# Antibody Fv edits against a Xenorhabdus phosphopantetheine-binding protein

The target is a phosphopantetheine-binding protein from Xenorhabdus, possibly a single domain of it.

Target sequence: QETSFARESYVAPEGEVEEQMAALWSALLGIGQVGRHDDFFALGGHSLRAIRLINLVQQHFAVHIELSRLFRHSTLTDFSRQVLLAVLTNEFNSDELNELVSTRGENYE

Starting Fv, numbered sequentially along each chain: VH: EVQLVQSGAELKKPGESLKISCKASGYIFTNYAMVWVRQMPGEGLEWMGSIYLLISDIRYSLSFEGRVTFSVDKSTTTAYLQWSSLKVSDSAIYYCARRGGRRLDGDALDPWGQGTLVTVSS VL: DIVMTQSPSSLSASVGDRVTITCRASQSIGSYLNWYQQKPGKAPKVLIYAASNLQSGIPSRFSGSGSGSHFTLTISSLQPEDFATYYCQESYSRLTITFGQGTKVEIK

Computed backbone of the complex, before any changes:
């Protein structure tokens, strides 16, 4: 049911963080394909799995990220953006972030 | 174990193309930047540029922009440095090195590859 | 652009000597400075990171100090295996990398 519907509305992950995040979600939830607009909780994520995901993400990307970020940004693409923001703000000062945004055309919100 | 293993020494003629490799293992490849450094005979270390893998961003030193190309094959965790047309002045040892992030084990260049000697002579 | 200037460019010393190498940045870089050792025919290796932190596996005779724009690497009692070239490197910029020109330590 969910797999069939997801395939019809599937949009592939875009960029390195989304691709890696999709793999983490796939392994955690036991499903074969995660699209960028899929919602963690709609795919069968529950509170315990959300906690497990946060631990995996923090280990994998070497960042700290609050569980509330997943609840508030629960699609693959939105949560991936939160993780990328955490990485970038930890690595770069504001001038460097502005340079990265201008050359990439990306949103880092 | 964290390692960077570079391709072997090259003997080339001016005008020839060349692509050398740096195979990474033992760590999450995309969490670190990959850095290329040139060392001319008897001289110091020169930063050529960096590849920020997580965001697919490439930065070249002004001295090397337009003269070299960096690329990556993520499936083999291998970084590449290439020239379209070598000059005698490209004769040097070329190193790859992993740059840590402030969110990681520090920002030093560690480890370094063993170096690739490139000799360009007519 | 940050300019890193090492001094001296070379020095001669004997086993047992205390050796001090300085590195000066053209602007304040806080403690974002690393030191490397390179022996002939070998890749550089990290000695000191963040100005004063000794890398794991590096002998305690190596120490780093300084902050802002003035930094020193000290070898308290030079050993035969310490004859090498030493480089400082600023890590203040995340988008660029600048090395000092190197200091060659030779046997007297």
């Amino acid at each position: 049911q969910e797999t069939s519907f997801a395939r019809e509305s599937y949009v592939a992950p875009e960029g390195e963080v989304e691709e890696q995040m999709a793999a983490l979600w796939s392994a955690l939830l036991g499903i074969g394909q995660v699209g960028r607009h899929d919602d963690f909780f709609a795919l069968g994520g529950h509170s315990l799995r959300a906690i497990r995901l946060i631990n995996l993400v923090q280990q994998h990307f070497a960042v700290h990220i609050e569980l509330s970020r997943l609840f508030r940004h629960s699609t693959l693409t939105d949560f991936s953006r939160q993780v990328l923001l955490a990485v970038l703000t930890n690595e770069f000062n504001s001038d460097e972030l502005n340079e990265l945004v201008s050359t990439r055309g990306e949103n880092y919100e | 174990e964290v390692q960077l293993v570079q391709s072997g020494a090259e003997l080339k003629k001016p005008g020839e193309s060349l692509k050398i490799s740096c195979k990474a293992s033992g760590y999450i490849f995309t969490n670190y930047a990959m850095v290329w450094v040139r060392q001319m005979p008897g001289e110091g270390l020169e930063w050529m540029g960096s590849i920020y893998l997580l965001i697919s961003d490439i930065r070249y030193s002004l001295s090397f922009e337009g003269r070299v190309t960096f690329s990556v094959d993520k499936s083999t965790t291998t970084a590449y440095l290439q020239w379209s047309s070598l000059k005698v002045s490209d004769s040097a040892i070329y190193y790859c090195a992993r740059r840590g992030g402030r969110r990681l084990d520090g920002d030093a260049l560690d480890p370094w590859g063993q170096g690739t000697l490139v000799t360009v002579s007519s | 652009d940050i300019v890193m200037t090492q001094s001296p460019s070379s020095l001669s010393a004997s086993v047992g000597d205390r050796v001090t190498i300085t590195c000066r940045a053209s602007q304040s870089i806080g403690s974002y400075l690393n030191w490397y050792q390179q022996k002939p025919g070998k890749a550089p290796k990290v000695l000191i990171y963040a100005a004063s932190n000794l890398q794991s596996g590096i002998p305690s005779r190596f120490s780093g100090s300084g902050s802002g724009s003035h930094f020193t690497l000290t070898i308290s009692s030079l050993q035969p295996e310490d004859f090498a070239t030493y480089y400082c490197q600023e890590s203040y910029s995340r988008l660029t990398i600048t090395f000092g020109q190197g200091t060659k330590v030779e046997i007297k």

All structures and effects described here are predictions, and none rests on a binding measurement.

## VH p.Asp57Ser / VH p.Arg102Gly / VL p.Leu95Asp

This candidate ranks far worse than the starting design and cannot be placed reliably on the target. Originally, VL Leu95 in CDR-L3 lies against target Phe92, Glu96, Glu99 and Leu100, so aspartate may be repelled there. The VH edits alter residues touching target Leu100 and Glu91, and could also contribute.

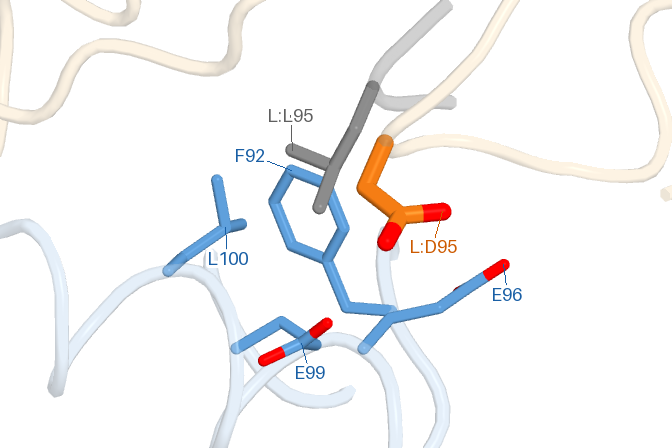
VL p.Leu95Asp beside target Phe92, Glu96, Glu99 and Leu100, with the old side chain gray, the new one orange and target residues blue. Each close-up shows one of several predicted models, with close polar atoms joined by dashes; the text follows the consensus of the predictions, so the two can differ.

## VH p.Arg103Ala / VH p.Gly106Lys / VL p.Arg94Val

Predicted binding is far weaker, with no dependable pose. Both replaced arginines, in CDR-H3 and CDR-L3, form salt bridges with target Glu91 in the starting design, and losing them together may leave that carboxylate without a partner. VH Gly106 has no steady target contact, although lysine could disturb its loop.

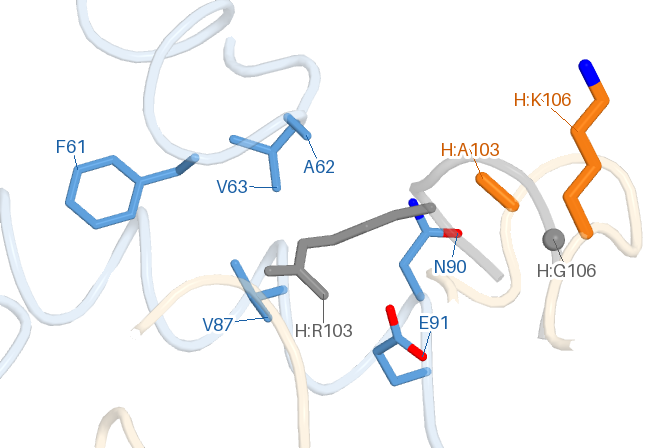
VH p.Arg103Ala/p.Gly106Lys overlaid on the earlier pose, near target Phe61, Ala62, Val87, Asn90 and Glu91.

## VH p.Asn31Asp / VH p.Leu54Phe

The pair is predicted to impair binding greatly and gives no trustworthy pose. VH Asn31 in CDR-H1 hydrogen-bonds to the target His60 backbone, and aspartate lacks its amide donor. VH Leu54 in CDR-H2 sits against target Val17, Phe61 and Val87, where a ring may fit poorly.

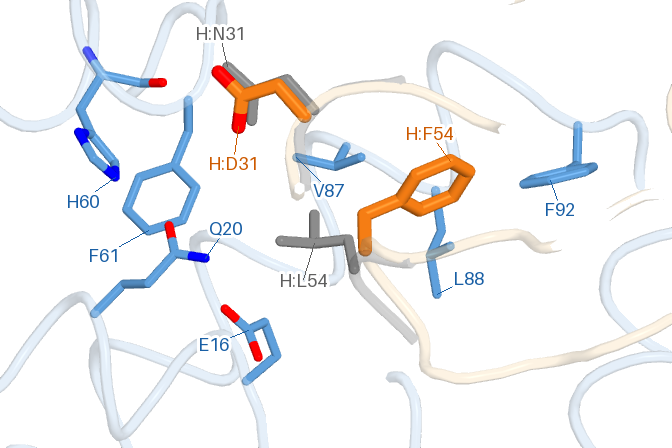
VH p.Leu54Phe/p.Asn31Asp overlaid on the earlier pose, near target Gln20, His60, Phe61 and Val87.

## VH p.Gly101Arg / VL p.Ser93Arg

This candidate ranks better and becomes the best design so far. Where glycine only grazes target Glu91, VH Arg101 in CDR-H3 forms a salt bridge and also hydrogen-bonds to the backbone of target Phe61 and Ala62. It appears to take over from VH Arg103, which loses its contacts with target Phe61, Ala62 and Val87. VL position 93 still only brushes target Glu96, while VL Leu95 gains a backbone hydrogen bond to that residue. The contacts point toward VH Arg101, but neither edit is tested alone.

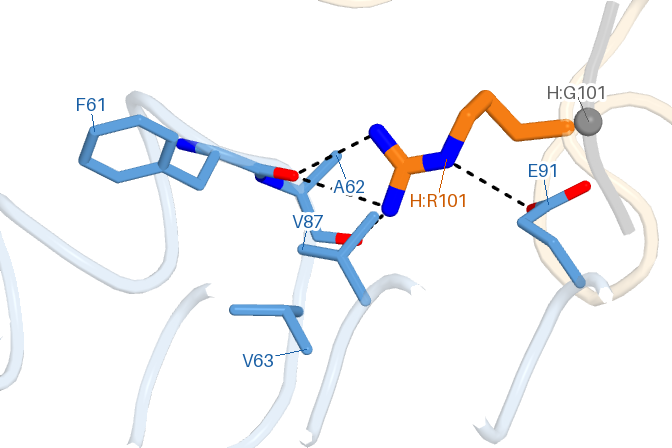
VH p.Gly101Arg with target Phe61, Ala62, Val87 and Glu91.

## VH p.Leu53Pro / VH p.Gly106Pro / VH p.Ala108Asn

Predicted affinity rises, and all three edits are carried forward. Their own contacts do not explain the gain: VH position 53 skims target Glu16 before and after, and the other two make no steady contact. The prolines may stiffen CDR-H2 and CDR-H3. Elsewhere, VH Tyr52 gains a hydrogen bond to target Glu91 and VH Asn31 one to target Gln20, while packing against target Glu16, His60 and Leu84 is reduced.

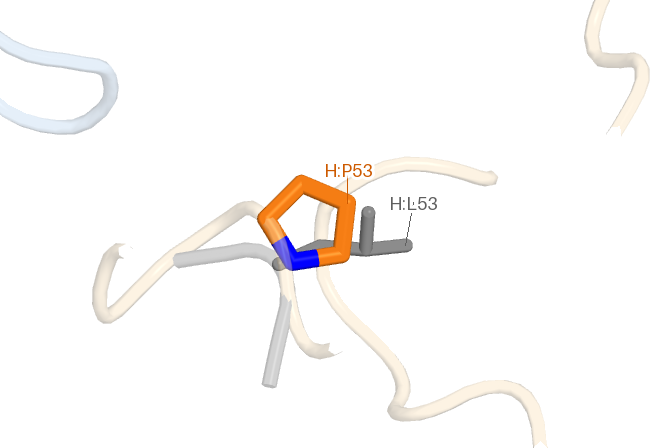
VH p.Leu53Pro, with no target residue near enough to draw.

## VH p.Thr30Ala / VH p.Arg103Ala

The ranking is essentially unchanged, and the edits are not kept. VH Ala30 in CDR-H1 still rests on target Glu16 but lacks threonine's hydrogen bonds to target Glu16 and Gln20. VH Arg103 by now only leans on target Asn90, which alanine scarcely reaches. With VH Arg101 engaging target Glu91, this arginine seems dispensable.

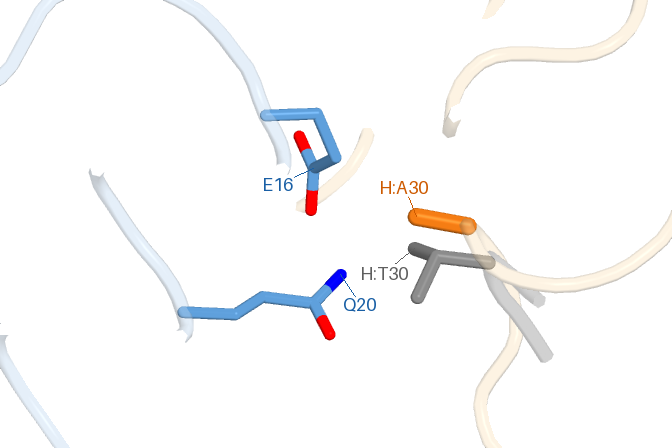
VH p.Thr30Ala with target Glu16 and Gln20.

## VH p.Ile55Thr / VL p.Leu95Thr

This candidate is predicted to bind worse. VH Thr55 in CDR-H2 keeps isoleucine's contacts with target Leu84, Leu88 and Arg104 but loses target Phe92 and Leu100. VL Thr95 adds a hydrogen bond to target Glu96 but no longer reaches target Glu99 or Leu100. The smaller, more polar side chains probably leave this hydrophobic surface poorly covered.

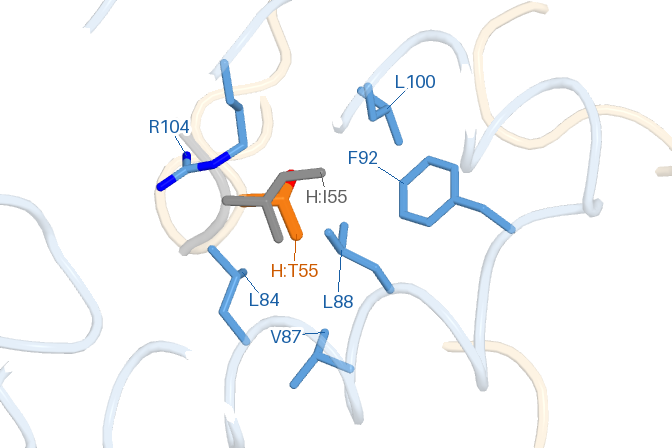
VH p.Ile55Thr with target Leu84, Leu88, Phe92, Leu100 and Arg104.

## VH p.Thr30Ala / VH p.Leu104Ala

Predicted binding is stronger, making this the best design so far. VH Ala30 again gives up the hydrogen bonds to target Glu16 and Gln20, and VH Ala104 in CDR-H3 largely withdraws from target Ala62. Framework VH Lys74 regains packing on target Glu16, but it also does so in the earlier p.Thr30Ala candidate, which brings no gain. The difference may lie in trimming VH Leu104 or retaining VH Arg103; the contacts do not settle it.

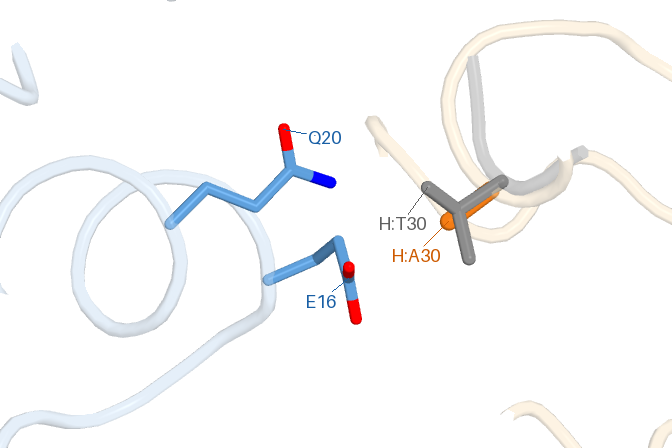
VH p.Thr30Ala beside target Glu16 and Gln20.

## VH p.Asp57Glu / VL p.Arg93Ser

Predicted affinity holds about level, so the best design so far stands. The longer VH Glu57 in CDR-H2 forms a salt bridge with target Arg104, whereas aspartate merely grazes target Leu100. VL Arg93, which by now pairs with target Glu96 and Glu99, gives way to a serine hydrogen-bonded to target Glu96. Gain and loss may cancel.

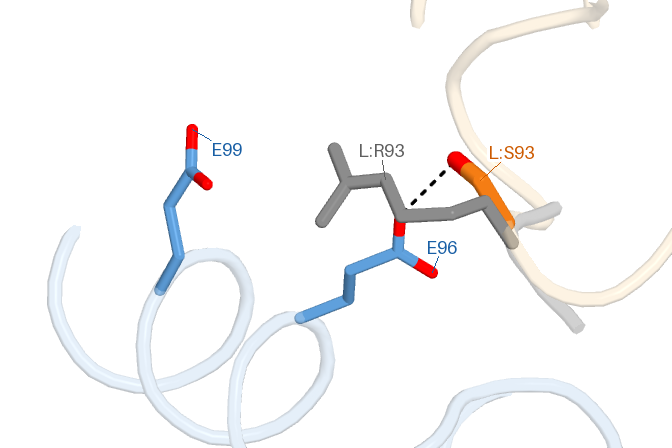
VL p.Arg93Ser with target Glu96 and Glu99.

## VL p.Arg94Gly / VL p.Leu95Phe

This candidate ranks about the same and is not adopted. VL Gly94 loses arginine's contacts with target Glu91 and Phe92, including the salt bridge. VL Phe95 still covers target Phe92, Glu96 and Leu100, though not Glu99. Both positions keep their backbone hydrogen bonds to target Glu96, and these, with the retained hydrophobic bulk, may suffice to hold CDR-L3 in place.

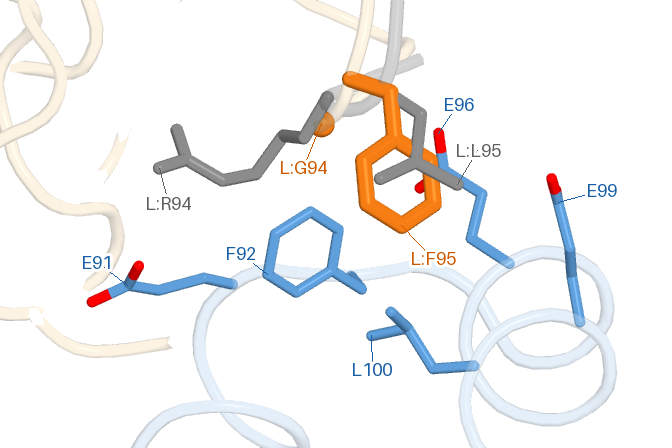
VL p.Leu95Phe/p.Arg94Gly with target Glu91, Phe92, Glu96, Glu99 and Leu100.

## VH p.Ile28Asn / VH p.Leu54Ser

Predicted affinity falls sharply. VH Asn28 in CDR-H1 trades packing on target His60 for a hydrogen bond. VH Ser54 loses target Phe61 and Val87 and hardly reaches Val17, while VH Tyr52 lets go of target Glu91. Vacating the hydrophobic site filled by leucine is the likelier cause.

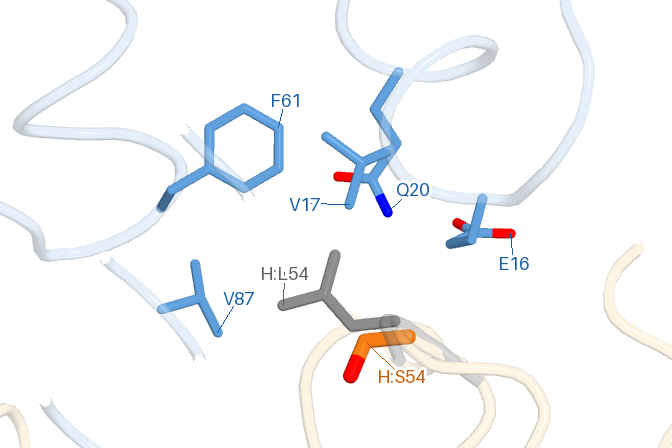
VH p.Leu54Ser with target Glu16, Val17, Phe61 and Val87.

## VH p.Tyr52Lys / VH p.Arg101Lys / VL p.Arg93Lys

These edits are predicted to impair binding. VH Lys52 keeps tyrosine's contact with target Phe92 but loses target Glu91. VH Lys101 touches target Glu91 without arginine's salt bridge or its hydrogen bond to the target Phe61 backbone. VL Lys93 forms neither salt bridge to target Glu96 and Glu99, and hydrogen bonds to target Asn93 also disappear. Positive charge alone seems insufficient, perhaps because lysine lacks arginine's broad, planar set of donors.

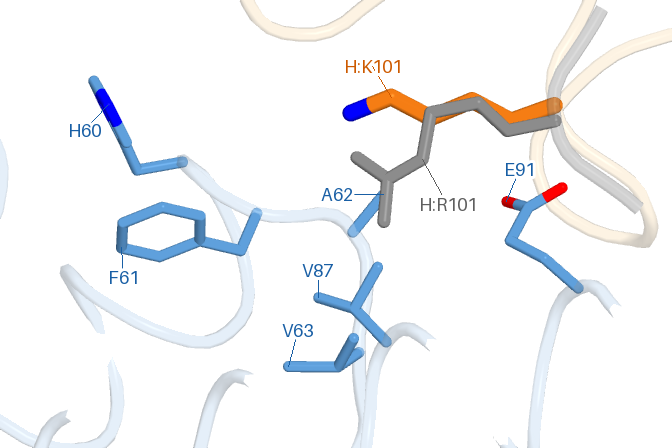
VH p.Arg101Lys with target Phe61, Ala62, Val87 and Glu91.

## VH p.Leu54Arg / VH p.Ile55Leu

The candidate ranks far worse. VH Arg54 still touches target Val17 and Val87 and gains a salt bridge with target Glu91, but it loses target Phe61. VH Leu55 exchanges target Leu84 for Leu100 and keeps its other contacts. The new salt bridge probably cannot repay the cost of placing a charge in a hydrophobic site, although the shift at VH position 55 may also matter.

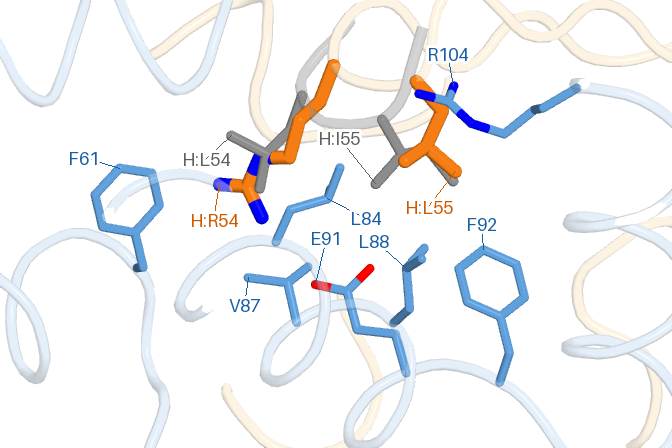
VH p.Ile55Leu/p.Leu54Arg with target Phe61, Leu84, Val87, Leu88, Glu91 and Phe92.

## VH p.Asn31Arg / VH p.Arg102Glu

Predicted binding is much weaker, and the pose becomes uncertain. VH Asn31 bridges target Gln20 and the His60 backbone, a spacing that arginine may overshoot. VH Arg102 in CDR-H3 lies against target Glu91 and hydrogen-bonds to target Asn93, so glutamate there would probably meet a like charge.

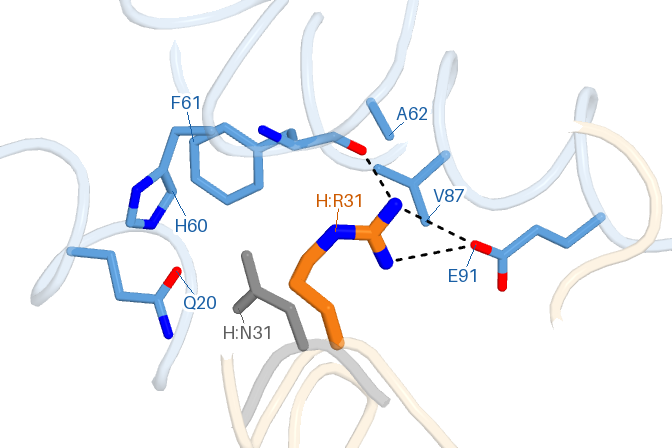
VH p.Asn31Arg with target Gln20, His60 and Phe61.

## VH p.Leu54Glu / VH p.Arg101Tyr / VL p.Leu95Tyr

This combination is predicted to bind far worse, with no reliable placement. VH Glu54 would put a charge among target Val17, Phe61 and Val87, and VH Tyr101 cannot form a salt bridge with target Glu91. Because phenylalanine is tolerated at VL position 95 alongside VL Gly94, the VH edits are more suspect, though VL Tyr95 is not cleared.

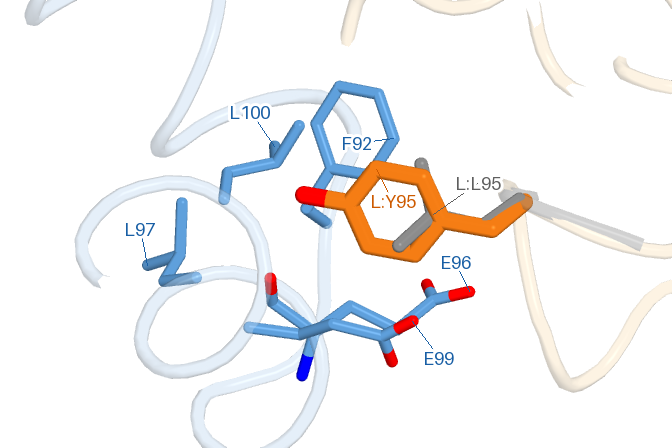
VL p.Leu95Tyr overlaid on the earlier pose, near target Phe92, Glu96, Glu99 and Leu100.

## Final design and target preferences

The best design overall carries VH p.Thr30Ala/p.Leu53Pro/p.Gly101Arg/p.Leu104Ala/p.Gly106Pro/p.Ala108Asn and VL p.Ser93Arg. It ranks far better than the start, and its interface is predicted with confidence.

Final sequence: VH: EVQLVQSGAELKKPGESLKISCKASGYIFANYAMVWVRQMPGEGLEWMGSIYPLISDIRYSLSFEGRVTFSVDKSTTTAYLQWSSLKVSDSAIYYCARRGRRRADPDNLDPWGQGTLVTVSS VL: DIVMTQSPSSLSASVGDRVTITCRASQSIGSYLNWYQQKPGKAPKVLIYAASNLQSGIPSRFSGSGSGSHFTLTISSLQPEDFATYYCQESYRRLTITFGQGTKVEIK

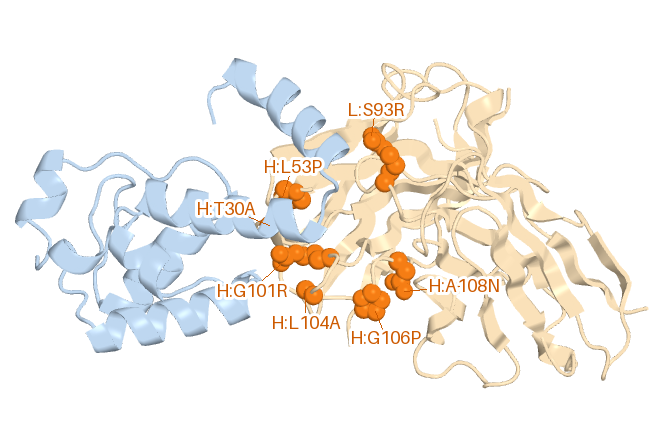
The whole final complex, with the target pale blue, the binder pale orange and side chains that differ from the start as orange spheres.

Since every candidate combines edits, preferences at single positions are inferences. The predictions favor hydrophobic side chains at the core: leucine at VH 54 against target Val17, Phe61 and Val87; isoleucine at VH 55 against target Leu84, Leu88 and Phe92; and leucine, or possibly phenylalanine, at VL 95 against target Phe92 and Leu100.

Around this core, they favor arginine at VH 101 and 102 and tyrosine at VH 52 for target Glu91, and asparagine at VH 31 for target Gln20 and His60. The CDR-L3 backbone holds target Glu96, supported by arginines at VL 93 and 94 that seem replaceable in some combinations. Alanine at VH 30 and 104 and proline at VH 53 and 106 are compatible with improved predicted binding.

The predictions argue against replacing VH Leu54, putting small polar or charged residues on the hydrophobic patches, swapping the interface arginines for lysine, or placing acidic side chains beside target Glu91, Glu96 and Glu99.